Editing a minibinder against the regulatory protein AriR

The target was AriR, a regulatory protein from Gammaproteobacteria, possibly represented here by one domain: MLEDTTIHNAITDKALASYFRSSGNLLEEESAVLGQAVTNLMLSGDNVNNKNIILSLIHSLETTSDILKADVIRKTLEIVLRYTADDM

Its site was a mostly helical surface, where the nonpolar Leu55, Ile58, Leu61, Leu77, Leu81 and Met88 lay among the charged Lys51, Glu62, Arg74 and Glu78.

The first lead was a 94-residue minibinder that met this surface with helices 1 and 3: PKKAEEFEEKFRKFLRMVRKILRKADDDDDEDELLELFDELAELFSDLGAELDADADDPESQAKRGLLRFLDKMRKMIEKLKAELLSDDEEEEQ

Predicted complex (target, then binder):
């Protein structure tokens, strides 16, 4: 998912993108969640920056009733927040 | 069971408030409203923490502590955003 060159190139924070790309299979589910958020932002014409990614992931977390998916979304958010807190 | 539902509702309310704050940070017109939202978020986090039984070692209490640690990371991001927004205003005067 995130290994897709198009999705990877769309992410503005290149350190964040590199972290997910370098993680291989360790973050496969988190990379899929991130990739979907990036895809949604691209389709809506929004900038693919860390703020918009966080907004997208929070919305997904608010609306999911699947406990396992919620856990993946939270872990994905924690990673993005780590890179965002350093830049903010 | 009622406490579990109340915690989940407050957790979701916290998330909605974070989104509202992030969206309004782009809108320079409502600094006073944004400051009120920061205060409300802090109160909600405190309320969520107060509902936790610190001595309980059951799975539900462990799950709630995990969720609060997650929310604390979001709260810290929001506090950093608040500090940066206030600092940017002062730097314009230089």
């Amino acid at each position: 998912m995130l290994e897709d060159t198009t999705i990877h190139n769309a992410i503005t924070d290149k350190a964040l993108a590199s972290y997910f790309r370098s993680s291989g299979n360790l973050l496969e589910e988190e990379s899929a969640v991130l990739g979907q958020a990036v895809t949604n932002l691209m389709l809506s014409g929004d900038n693919v920056n860390n703020k918009n990614i966080i907004l997208s992931l929070i919305h997904s977390l608010e609306t999911t009733s699947d406990i396992l998916k919620a856990d993946v979304i939270r872990k994905t958010l924690e990673i993005v927040l780590r890179y965002t807190a350093d830049d903010m | 069971p009622k406490k579990a539902e109340e915690f989940e509702e407050k957790f979701r309310k916290f998330l909605r408030m974070v989104r509202k704050i992030l969206r309004k940070a782009d809108d320079d017109d409502d600094e006073d409203e944004l400051l009120e939202l920061f205060d409300e978020l802090a109160e909600l986090f405190s309320d969520l923490g107060a509902e936790l039984d610190a001595d309980a070692d059951d799975p539900e209490s462990q799950a709630k502590r995990g969720l609060l640690r997650f929310l604390d990371k979001m709260r810290k991001m929001i506090e950093k955003l608040k500090a940066e927004l206030l600092s940017d205003d002062e730097e314009e005067e230089q």

All structures and binding effects described here were computed, not measured.

1. Against the target, E8Y+K13R+S87R made for a far worse predicted binder. Binder Tyr8 reached target Ile67, which Glu8 had not, while neither new arginine found a steady partner. Binder Arg19 and Lys73 lost their packing on target Glu62 and Glu78, respectively, though other packing appeared. These shifts did not clearly explain so large a drop.

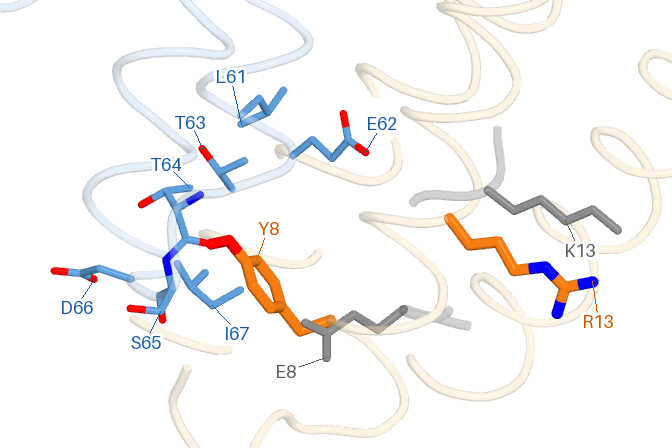
E8Y and K13R near target Leu61 through Ile67, with old side chains gray, new ones orange and target residues blue. Dashes in these pictures mark polar contacts in a single prediction; some don't hold up in repeat predictions, and the text doesn't count them.

2. A63Q+M77F+S87R improved predicted binding and became the current lead. On helix 3, Phe77 kept methionine's contacts with target Leu81 and Met88 and added Thr84, suggesting that a broad ring suited this largely nonpolar patch. Binder Gln63 only grazed target Ile67, and Arg87 stayed unengaged. Binder Arg69 also gained a salt bridge to target Glu78, so the ring could not take sole credit.

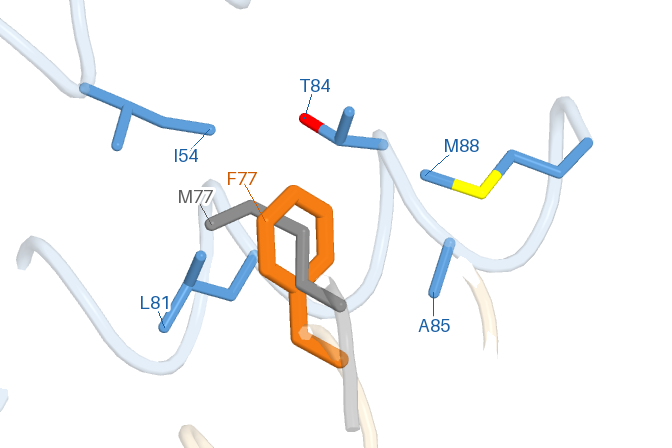
M77F with target Leu81, Thr84, Ala85 and Met88.

3. In silico, F11E+L22I+L67Q raised affinity, and these edits joined the current lead. On helix 1, Glu11 traded phenylalanine's packing on target Leu61 for a salt bridge to Arg74, whose positive charge binder Gln67 also lay against, as leucine had. Binder Ile22 touched target Lys51 as well as Leu55. Binder Lys73 replaced Arg69 in pairing with target Glu78. More polar surroundings for target Arg74 may have helped.

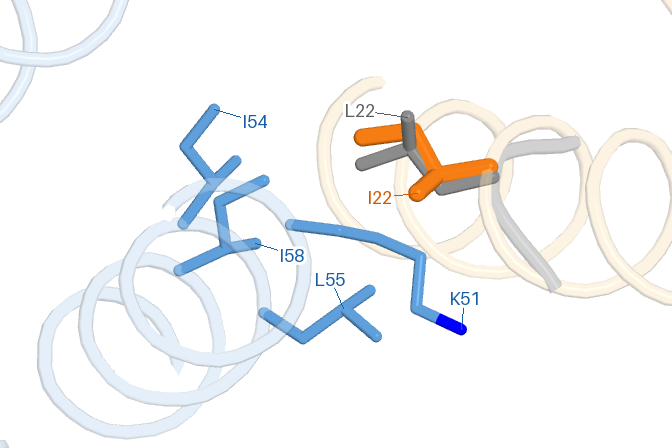
L22I with target Lys51, Ile54, Leu55 and Ile58.

4. In the presence of R16E+Q67F+E84A, predicted binding appeared greatly diminished. Binder Phe67 still packed on target Arg74, but that residue's salt bridge with binder Glu11 disappeared. Binder Ala84 was too short to retain target Met88, and binder Lys80 lost its hydrogen bond to target Ala85. A new backbone hydrogen bond between binder Glu16 and target Glu62 apparently could not compensate.

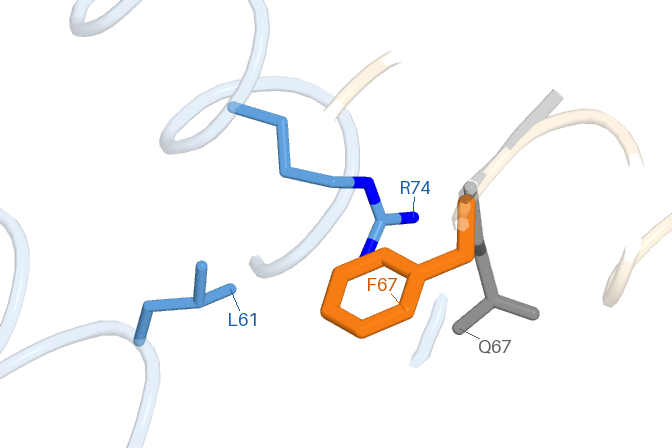
Q67F with target Leu61 and Arg74.

5. E11R+Q67I+F70M sharply weakened computed binding. Reversing the charge at binder position 11 removed the salt bridge to target Arg74, and the arginine bonded instead to the backbone of target Leu61 and Glu62. Binder Ile67 made no steady contact. Binder Met70 kept target Leu61 and Arg74 but lost Leu77 and Glu78, suggesting that a flexible chain covered this patch less well than the ring.

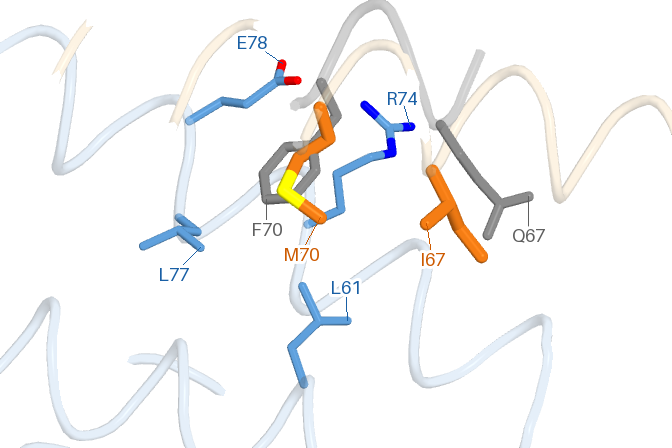
F70M and Q67I with target Leu61, Arg74, Leu77 and Glu78.

6. As a variant of the current lead, L15N+R16E+F70M was a far weaker predicted binder, with no reliable placement on the target. Binder Leu15 had rested on target Ile58, Leu61 and Glu62. Making it polar while also removing the Phe70 ring plausibly undermined the nonpolar center of the interface.

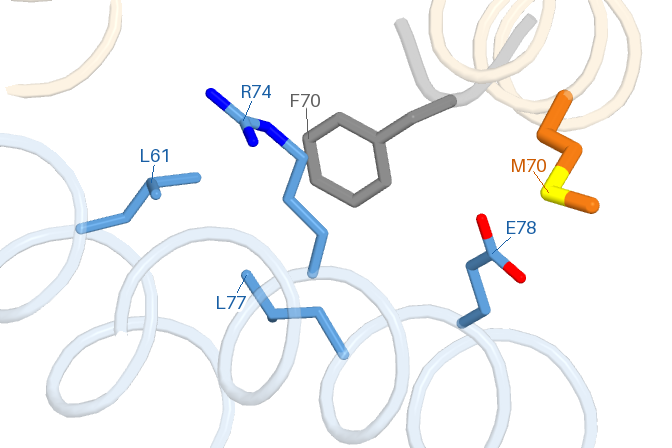
F70M, overlaid on the earlier design's pose, with target Leu61, Arg74, Leu77 and Glu78.

7. Against the target, R19P+F77M+E84Q made for a much poorer predicted binder, and its pose was uncertain. Binder Arg19 had lain along target Leu55, Ile58 and His59 and paired with Glu62. Proline lacks both that reach and a backbone amide hydrogen, so it may have distorted helix 1. The ring at binder position 77 was also gone.

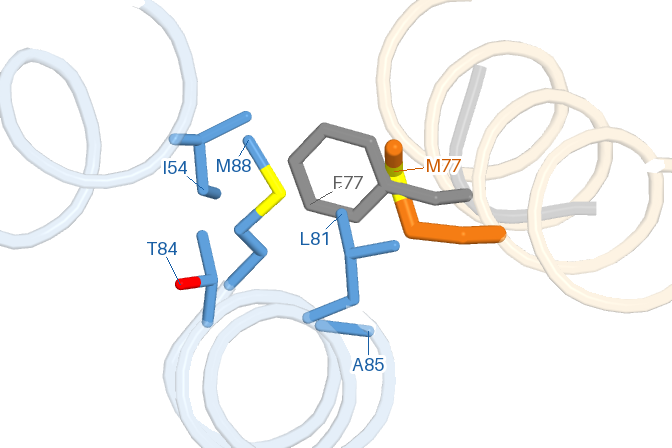
F77M with target Leu81, Thr84, Ala85 and Met88.

8. R19N+Q67N+E84M hardly moved predicted binding, and the current lead was retained. Binder Asn19 kept only target Leu55, Asn67 merely brushed target Arg74, and Met84 preserved packing on target Met88. The salt bridges from binder positions 11 and 19 both vanished, suggesting that neither was indispensable, although a new backbone hydrogen bond between binder Arg16 and target Glu62 may have offset the loss.

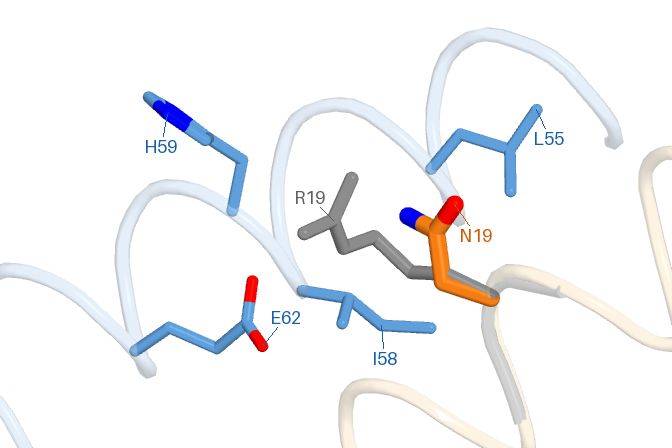
R19N with target Leu55, Ile58, His59 and Glu62.

9. In silico, L15I+D26N+K73R lowered affinity steeply. The binder adopted a different pose: Ile15 moved from the patch around target Ile58 to Leu81 and Ala85, Asn26 left target Lys51 for Asp71, and Arg73 paired with target Glu62 instead of Glu78. Chemically modest substitutions had together rearranged the whole modelled interface.

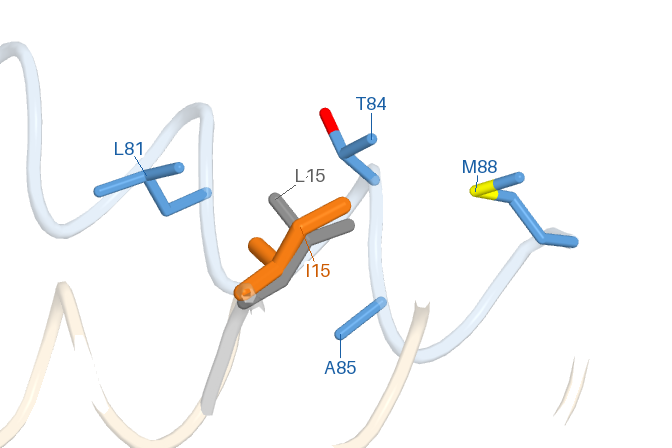
L15I with target Leu81, Thr84, Ala85 and Met88, the old binder overlaid on the new pose.

10. With D26T+Q63K+F70W, predicted binding appeared much reduced. Binder Thr26 offered target Lys51 a hydrogen bond in place of a salt bridge, and Lys63 only skimmed target Ile67. Binder Trp70 kept phenylalanine's partners and added a hydrogen bond to target Glu78, but binder Gln67 lost target Arg74. Lost charge pairing or the ring's extra bulk could have been responsible.

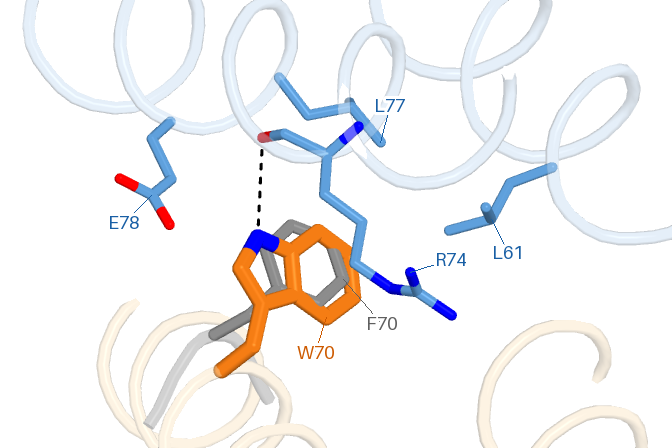
F70W with target Leu61, Arg74, Leu77 and Glu78.

11. R23K+D26Q+E84R weakened predicted binding. Binder Lys23 and Arg84 preserved packing on target Leu55 and Met88, respectively, but neutral Gln26 could only hydrogen-bond and pack with target Lys51. Binder Lys80 lost target Ala85 and Met88, perhaps repelled by the new arginine one helical turn away.

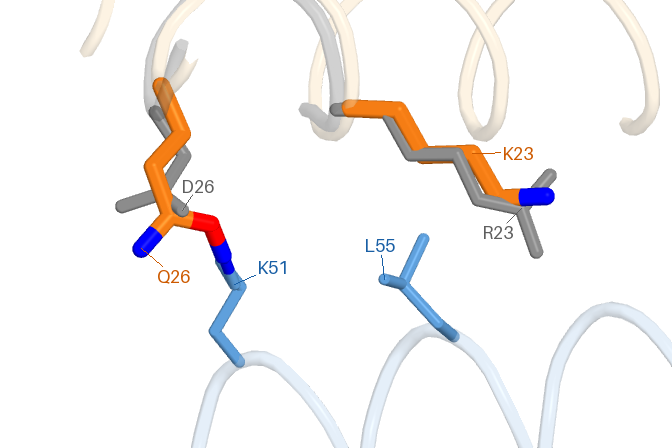
D26Q and R23K with target Lys51 and Leu55.

12. Relative to the current lead, R16N+F77L+K80S was a far weaker binder in the model. Binder Leu77 held target Leu81 and Met88 but not Thr84 or Ala85, and Ser80 lost all of lysine's contacts. Shortening both side chains probably left this end of the site poorly covered, despite a backbone hydrogen bond between binder Asn16 and target Glu62.

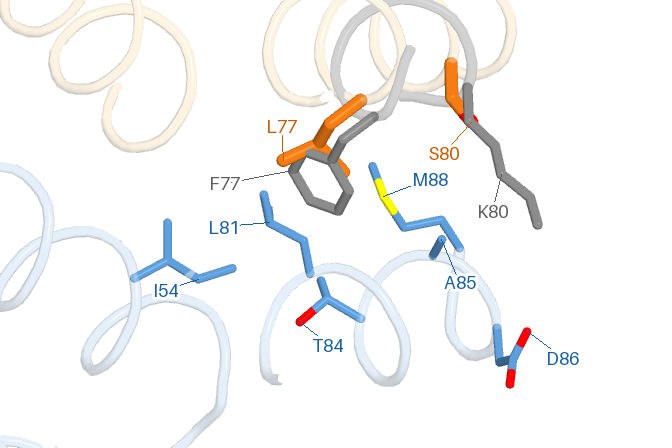
F77L and K80S with target Leu81, Thr84, Ala85 and Met88.

13. Against the target, I22N+F70W+F77K made for a far worse predicted binder that lacked a dependable pose. The edits put a polar amide where binder Ile22 had met target Leu55, and a charge where binder Phe77 had covered target Leu81. Both would be costly to bury, a plausible cause alongside the enlarged ring at binder position 70.

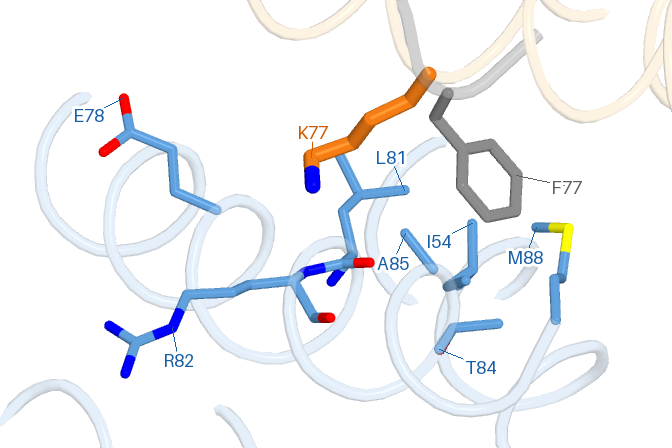
F77K, overlaid on the earlier design's pose, with target Leu81, Thr84, Ala85 and Met88.

14. L15I+R16H+K73R severely impaired predicted binding. Binder Ile15 made only glancing contact with target Ile58, Leu61 and Glu62, suggesting that branching nearer the backbone fitted less well than leucine's shape. Binder His16 hydrogen-bonded to target Glu62, but Arg73 abandoned target Glu78 for Leu81 and approached the like charge of target Arg82.

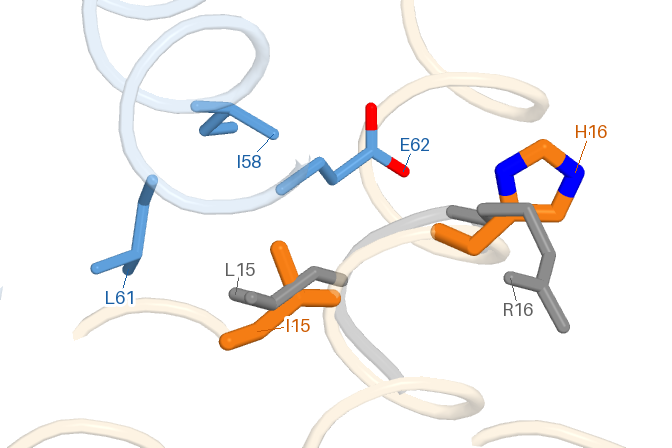
L15I and R16H with target Ile58, Leu61 and Glu62.

15. In silico, D26Y+F70L+M74F lowered affinity greatly. Binder Tyr26 packed on target Lys51 without a salt bridge, and Leu70 no longer reached target Leu61. Binder Phe74 extended methionine's contact with target Ile58 to Ile54, Leu77 and Leu81, but binder Arg23 and Glu84 lost their packing. Broader contact at one position evidently did not secure a better overall fit.

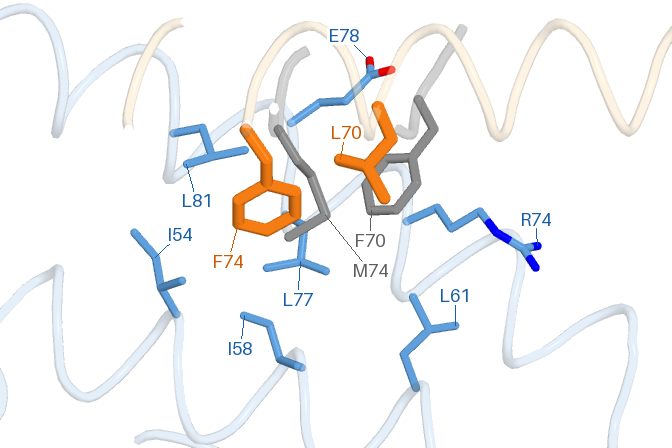
F70L and M74F with target Ile54, Ile58, Leu61, Arg74, Leu77, Glu78 and Leu81.

16. In the presence of E11I+R19Q+F70Y, predicted binding appeared drastically diminished, and no pose could be trusted. The edits removed the binder charges that had paired with target Arg74 and Glu62. Because trial 8 had tolerated losing both bridges, the new side chains themselves were suspect, including a tyrosine hydroxyl possibly facing target Leu61 or Leu77.

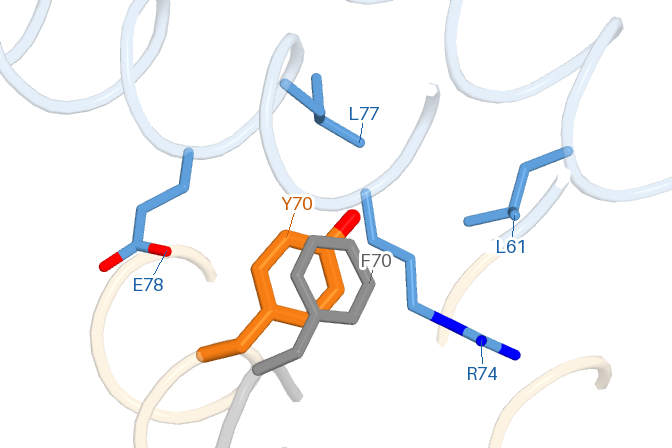
F70Y with target Leu61, Arg74, Leu77 and Glu78.

The best design came from trial 3 and carried F11E+L22I+A63Q+L67Q+M77F+S87R. It had a confidently modelled interface and far better predicted binding than the start: PKKAEEFEEKERKFLRMVRKIIRKADDDDDEDELLELFDELAELFSDLGAELDADADDPESQQKRGQLRFLDKMRKFIEKLKAELLRDDEEEEQ

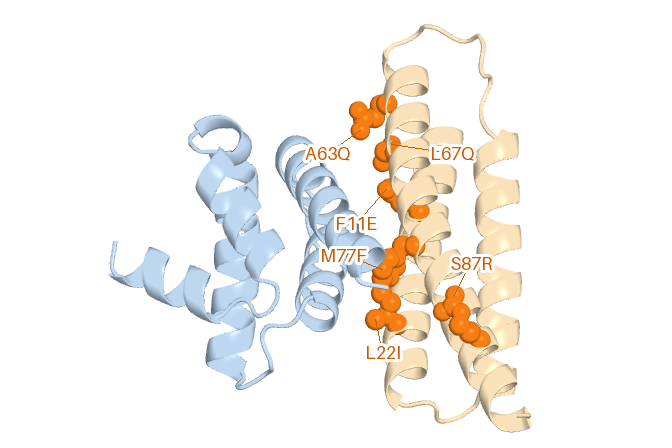
The final complex, with the target pale blue, the binder pale orange and side chains differing from the start as orange spheres.

Because edits always came in groups, the preferences of single positions remained inferences. The predictions favored a closely fitted nonpolar center: binder Leu15, Val18 and Met74 on target Ile58, Ile22 on target Leu55, Phe70 across target Leu61 and Leu77, and Phe77 over target Leu81 through Met88. Around it, they favored complementary charges, especially binder Asp26 for target Lys51 and Lys73 for target Glu78, with long Lys80 reaching the backbone of target Ala85. The salt bridges from binder Glu11 and Arg19 to target Arg74 and Glu62 seemed more negotiable.

The predictions argued against polar or charged replacements in the center, proline within helix 1, and removing the charge at binder position 26. Even similar side chains warranted caution, since every variant that replaced binder Leu15, Phe70, Lys73 or Phe77 fared far worse.